The starting design is a 76-residue minibinder set against a CMP/dCMP-type deaminase domain-containing protein, which it meets mainly through its second and third helices. Every complex described here is modeled, and every binding outcome is a prediction rather than a measurement.

Target sequence: MNEYSSLLIRSIELARREANQGQLPFSALLARKGNVLIEAGNTSVTDGDVTRHSVMNLVSRAHQQFSLDELKQCTLFTNSEPCAMCSGAIYWAGISRVVFGCSGKALQQIAGQAIDVSCRDIFKHCHPTIDVIGPIEEELALELIMEFWPHPS

Starting binder sequence: GLTLEEAIRELERIAKLNRPEIFKALGEFLKRLVKEGILTKEEVEEQWNIIRNNTLHAPEMLKDLAEFVKRKMEEQ

In silico complex, binder last:
Amino acid sequence: MNEYSSLLIRSIELARREANQGQLPFSALLARKGNVLIEAGNTSVTDGDVTRHSVMNLVSRAHQQFSLDELKQCTLFTNSEPCAMCSGAIYWAGISRVVFGCSGKALQQIAGQAIDVSCRDIFKHCHPTIDVIGPIEEELALELIMEFWPHPS
Amino acid sequence: GLTLEEAIRELERIAKLNRPEIFKALGEFLKRLVKEGILTKEEVEEQWNIIRNNTLHAPEMLKDLAEFVKRKMEEQ
Repeated sequence: MNEYSSLLIRSIELARREANQGQLPFSALLARKGNVLIEAGNTSVTDGDVTRHSVMNLVSRAHQQFSLDELKQCTLFTNSEPCAMCSGAIYWAGISRVVFGCSGKALQQIAGQAIDVSCRDIFKHCHPTIDVIGPIEEELALELIMEFWPHPS
Repeated sequence: GLTLEEAIRELERIAKLNRPEIFKALGEFLKRLVKEGILTKEEVEEQWNIIRNNTLHAPEMLKDLAEFVKRKMEEQ
């Protein structure tokens, strides 16, 4: 539990930095044995491409830099539960473990529009299975999300 | 109170902000529109949901909101 929290918190800090620079408040990082190999943000605004979620950007770069055997040893950290698109990409990348901050359901309550299926529901159809840890640090992760979409009530 | 020209200028200003600033400023402005009697709380909720569901296109959505506000103020 403590080994995941520090890198999960780092993903929340990265997402906050992305938001302060005008991007959507989302991030992902890839680590092996506690060492961060890749950090990525959501670039859908600047790329003009709805598929440029942080996890998608991370997976694309990871595939270019690392072998399948290396990726099997990696853990992906992200401040929010991967959507269905990103969950599929994690599977195809061969990444064996995902740690996420806030749940997709909690995110949907604040940010709106979502594909209403959990990453666990998708991964249970995957072989080999993907290890999922989360939500963790969910209150901290949601704090950023609520700051980005502060309801007008 | 708030004039039509002031409302449109504020929405144009908000549309030029960075994304987190857009939603913060929009939320405050929508609260003001309720306070001024220009929109109901229900209309604000609807507009908030439309815009946050289209976050990538928030500046474009603010133009649509400006037209909606214009119609509401002209009806009064």

On the binder's second helix, Arg19, Pro20 and Phe23 gather around target Phe148, while Leu30 and Lys31 meet target Pro152. On the third helix, Trp48 lies along target Trp149 to Pro152, Val44 touches target Pro152, and Glu45, Arg52 and Asn53 supply hydrogen bonds. In the following loop, Thr55 bonds to target Trp149, and Leu56 rests against target Leu24, Ser44, Val45 and Val50.

Changing binder tryptophan 48 to glutamate is flagged as probably binding far more loosely than the starting design. The indole ring lies against target Trp149, Pro150, His151 and Pro152, whereas the mutant cannot be placed reliably. A small, charged side chain is likely a poor replacement on this ring-rich loop.

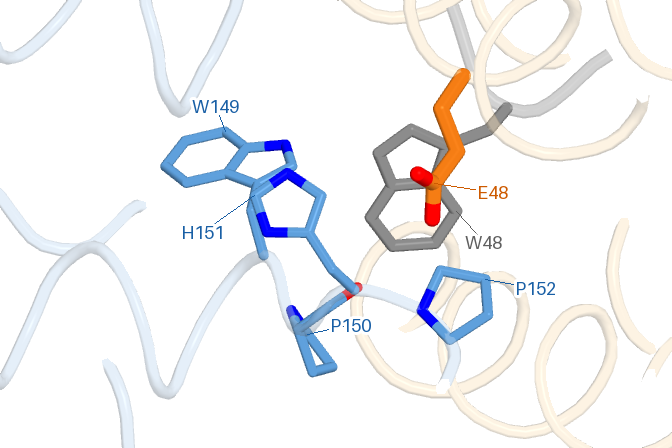
Binder tryptophan 48 (gray) to glutamate (orange), with target Trp149, Pro150, His151 and Pro152 in blue. Only one of the repeated predictions is pictured each time, with dashes for its possible hydrogen bonds; the text follows the consensus of the predictions, so the two can differ.

Per the model, binding after changing binder glycine 27 to serine moves sharply upward. Glycine, in the second helix, only grazes target Pro150 and Pro152. Serine sits against both and hydrogen-bonds to the Pro150 backbone, while binder Arg52 gains a bond to the backbone of target Gln109. The small hydroxyl side chain appears to fill a gap without crowding it. This mutant becomes the running best.

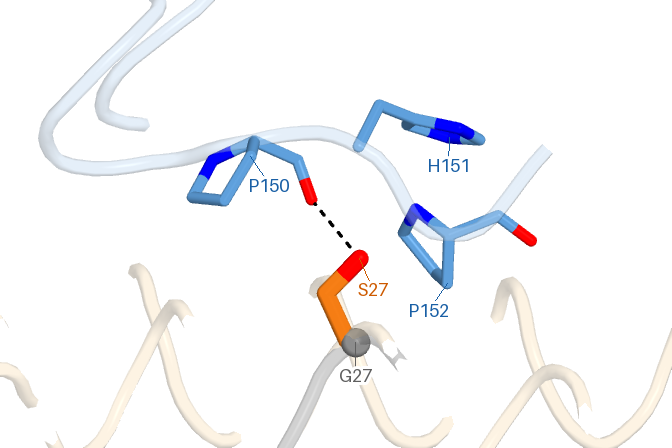
Binder glycine 27 to serine, beside target Pro150, His151 and Pro152.

With valine 44 changed to alanine, the binder is predicted to engage the target less readily than the running best. Valine reaches target Pro152, but alanine keeps no stable contact, suggesting that the branched side chain provides useful nonpolar cover. Binder Arg52 also gains contact with target Ile110 and loses its bond to target Gln109.

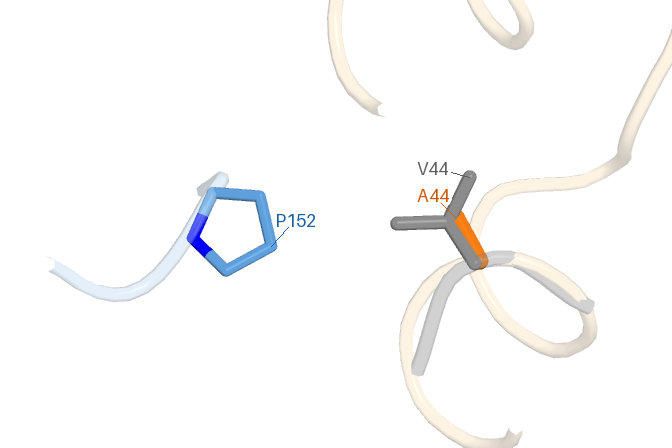
Binder valine 44 to alanine, beside target Pro152.

The substitution of binder leucine 56 to arginine is expected to give a far looser complex than the running best. Leucine nestles against target Ser44, Val45 and Val50; arginine merely brushes the valines, its charge probably ill suited to them. Binder Arg19 also leaves target Val45, and Arg52 loses its bond to target Gln109.

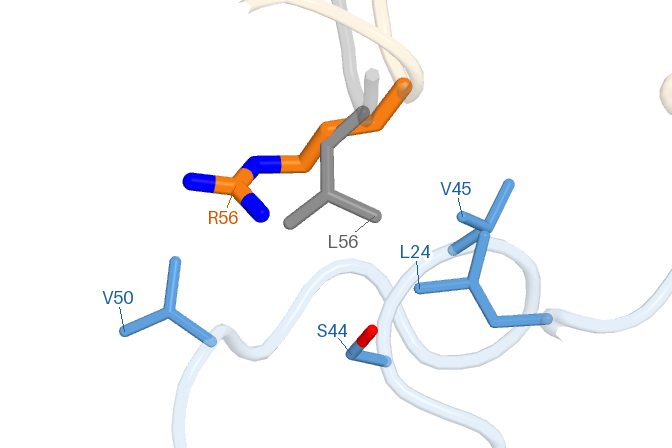
Binder leucine 56 to arginine, with target Leu24, Ser44, Val45 and Val50.

After binder tryptophan 48 is changed to valine, modeled binding falls far below the running best. Tryptophan's contacts along target Trp149 to Pro152 give way to an uncertain arrangement. Valine is nonpolar but short, so hydrophobic character alone seems insufficient here.

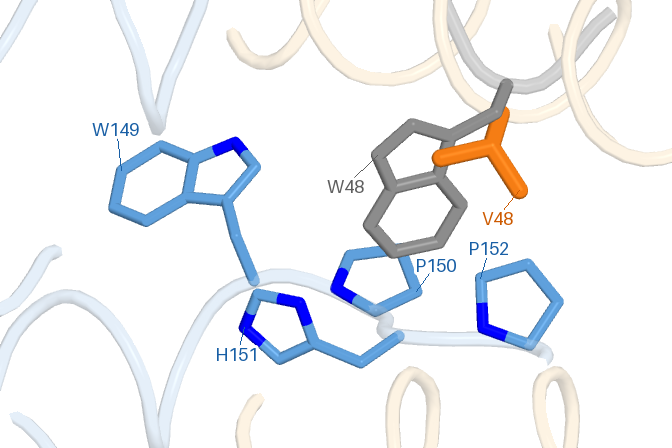
Binder tryptophan 48 to valine, with target Trp149 through Pro152.

With tryptophan 48 changed to arginine, the binder is predicted to bind far less readily than the running best. No dependable model of the complex emerges. Arginine offers length and a flat end group, but apparently cannot reproduce the broad aromatic face that tryptophan lays on the target loop.

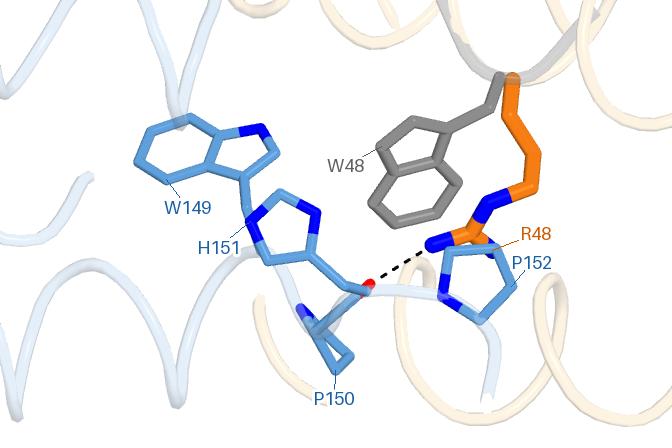
Binder tryptophan 48 to arginine, with target Trp149 through Pro152.

Changing binder arginine 52 to serine is flagged as probably loosening the complex relative to the running best. Arginine hydrogen-bonds to the backbone of target Gln109 and Ile110 and leans on Ala111, at the end of a target helix. Serine only skims target Ala111 and Trp149, presumably too short to reach those backbone oxygens. Binder Arg19 also loses contact with target Phe148.

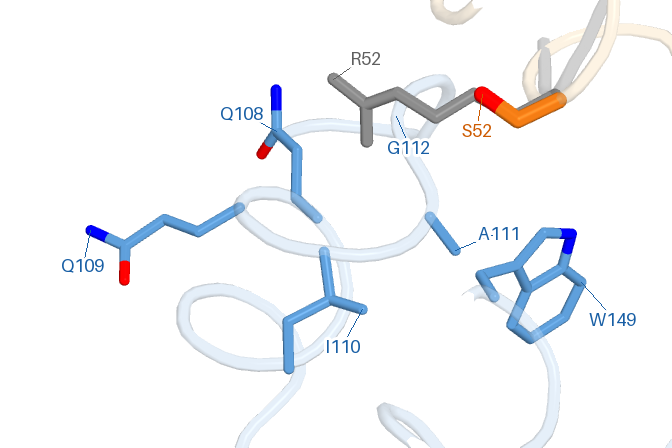
Binder arginine 52 to serine, with target Gln108 through Gly112 and Trp149.

Per the model, binding after changing binder serine 27 to asparagine moves steeply downward from the running best. Asparagine keeps serine's contacts with target Pro150 and Pro152 and adds a bond to the backbone of target His151, while binder Arg52 loses its bond to target Gln109. These contacts do not readily explain so large a drop, although the bigger side chain may strain the fit.

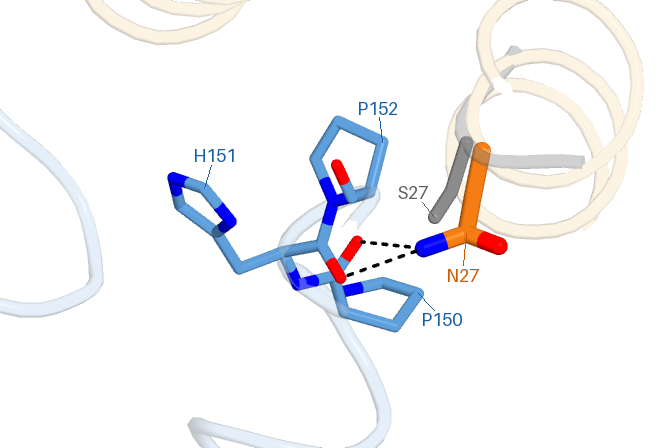
Binder serine 27 to asparagine, beside target Pro150, His151 and Pro152.

With serine 27 changed to aspartate, the binder is expected to bind far less readily than the running best, and its placement becomes uncertain. Serine can donate a hydrogen bond to the backbone oxygen of target Pro150. Charged aspartate cannot, and it probably brings both excess bulk and repulsion into a narrow space.

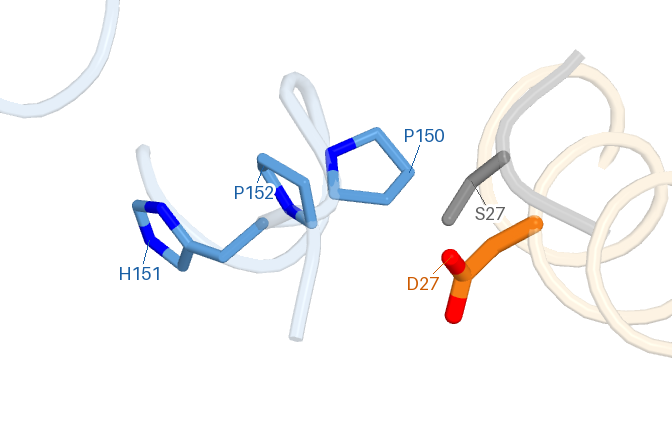
Binder serine 27 to aspartate, beside target Pro150, His151 and Pro152.

The substitution of binder arginine 19 to tyrosine gives predicted binding about the same as the running best. Both side chains lie against target Val45 and Phe148, and binder Arg52 picks up a contact with target Gly112. The positive charge at position 19 therefore seems dispensable. The substitution is not carried forward.

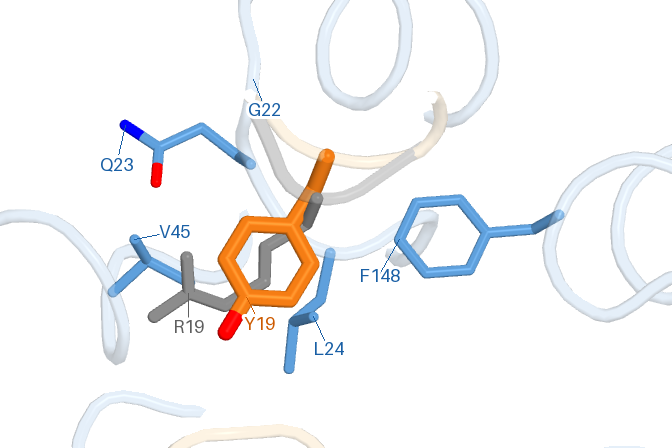
Binder arginine 19 to tyrosine, with target Gly22, Gln23, Leu24, Val45 and Phe148.

After binder leucine 56 is changed to phenylalanine, computed binding drops far below the running best. The ring still meets target Ser44 and Val50, but trades target Val45 for Gly48. This patch appears to select for leucine's branched shape as well as its nonpolar character.

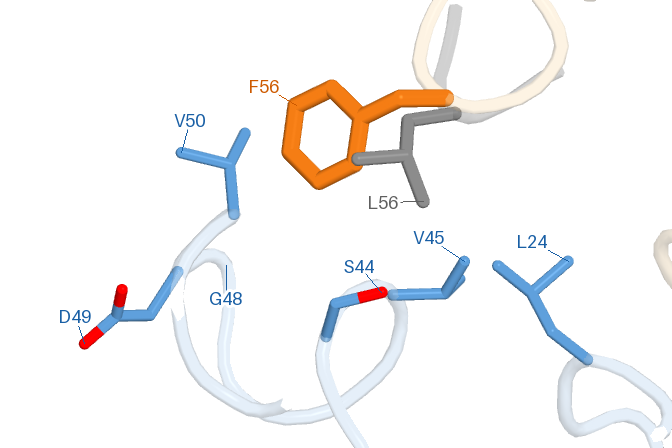
Binder leucine 56 to phenylalanine, with target Leu24, Ser44, Val45 and Gly48 through Val50.

With proline 20 changed to phenylalanine, the binder is predicted to bind more readily than the running best. Proline there touches only target Phe148, while phenylalanine also reaches target Ala19, Asn20 and Glu147. The ring spans two target helices, plausibly burying surface that proline leaves exposed. This mutant, which retains Ser27, becomes the running best.

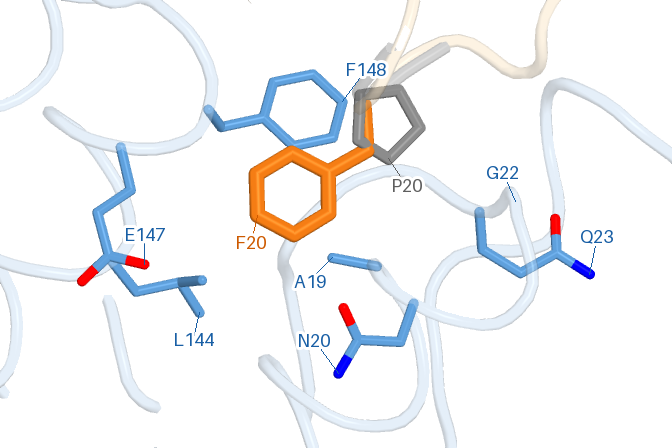
Binder proline 20 to phenylalanine, with target residues including Ala19, Asn20, Glu147 and Phe148.

Changing binder phenylalanine 20 to leucine is flagged as probably binding far more loosely than the running best. Leucine keeps target Phe148 but gives up target Ala19, Asn20 and Glu147. It seems to lack the reach and flat face needed to bridge the two helices.

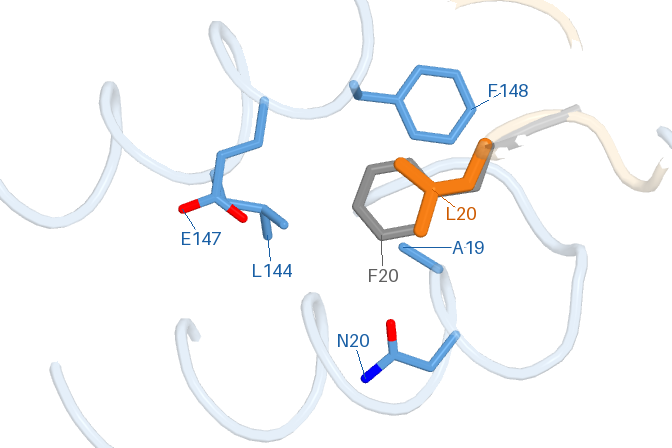
Binder phenylalanine 20 to leucine, with target Ala19, Asn20, Leu144, Glu147 and Phe148.

Per the model, binding after changing binder phenylalanine 23 to tyrosine moves sharply downward from the running best. Either ring contacts target Phe148 and Trp149, but the neighbors shift. Binder Thr55 loses its hydrogen bond and packing with target Trp149 and meets target Leu24 instead, and binder Arg19 leaves target Phe148. The added hydroxyl may disturb a closely fitted cluster.

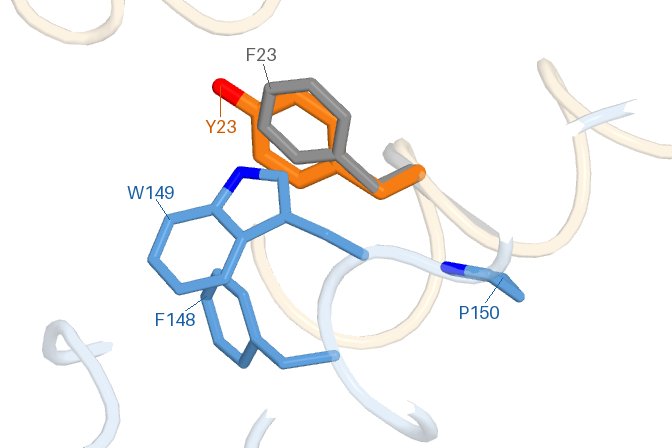
Binder phenylalanine 23 to tyrosine, beside target Phe148, Trp149 and Pro150.

With phenylalanine 23 changed to isoleucine, the binder is expected to bind far less readily than the running best. Phenylalanine sits against target Phe148 and Trp149, whereas the mutant finds no convincing position on the target. A shorter, branched side chain probably cannot replace this ring-to-ring packing.

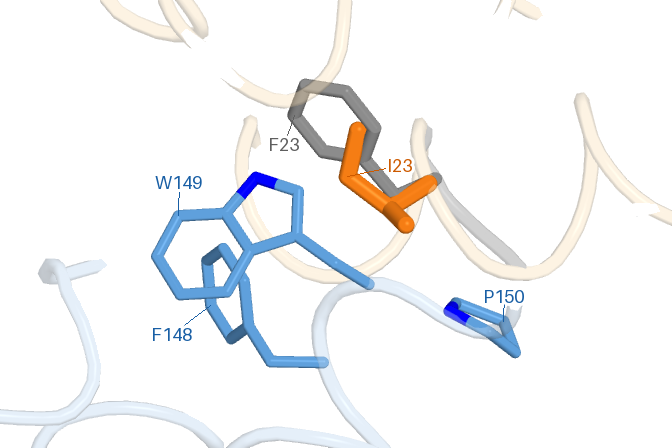
Binder phenylalanine 23 to isoleucine, laid onto the earlier design's pose, beside target Phe148, Trp149 and Pro150.

The substitution of binder phenylalanine 20 to isoleucine is predicted to give a looser complex than the running best. Isoleucine holds target Ala19 and Phe148 but misses target Asn20 and Glu147, again suggesting that an aliphatic side chain covers only part of the surface available to the ring.

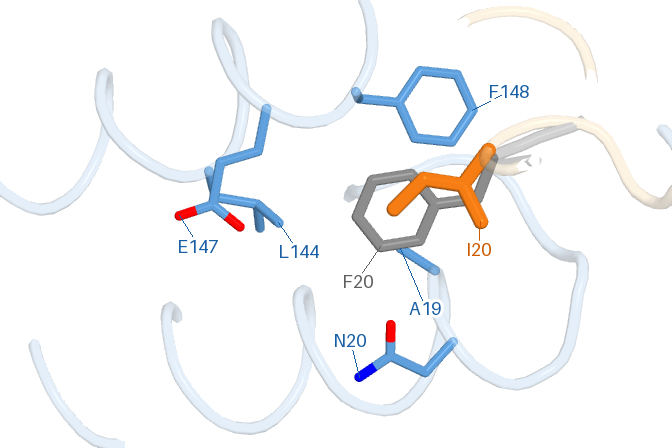
Binder phenylalanine 20 to isoleucine, with target Ala19, Asn20, Leu144, Glu147 and Phe148.

The best design overall carries glycine 27 to serine and proline 20 to phenylalanine. Its interface is modeled with confidence, and its predicted binding is far better than that of the starting design.

Final binder sequence: GLTLEEAIRELERIAKLNRFEIFKALSEFLKRLVKEGILTKEEVEEQWNIIRNNTLHAPEMLKDLAEFVKRKMEEQ

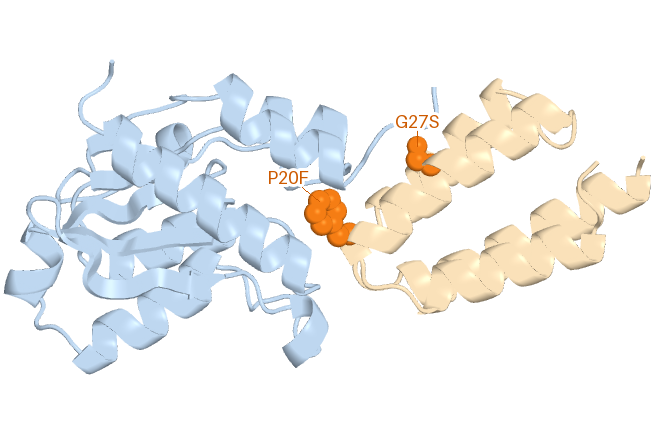
The final complex, with the target pale blue, the binder pale orange, and the substituted binder side chains Phe20 and Ser27 as orange spheres.

The predictions favor a binder that covers target Phe148 to Pro152 with closely matched aromatic rings: tryptophan at binder position 48, phenylalanine at 23, and another phenylalanine at 20 reaching across to target Ala19 and Asn20. They favor a small hydrogen-bond donor, serine, at binder position 27 for the target Pro150 backbone, and a long one, arginine, at 52 for the backbone of target Gln109 and Ile110. Binder Val44 and Leu56 supply branched nonpolar packing, while position 19 accepts arginine or tyrosine.

In the binder, the predictions disfavor charge at 27, 48 or 56, aliphatic replacements for the rings at 20, 23 or 48, and shorter side chains at 44 or 52. They also weigh against seemingly mild enlargements, namely tyrosine at 23, asparagine at 27 and phenylalanine at 56, even where most contacts survive or a hydrogen bond is added.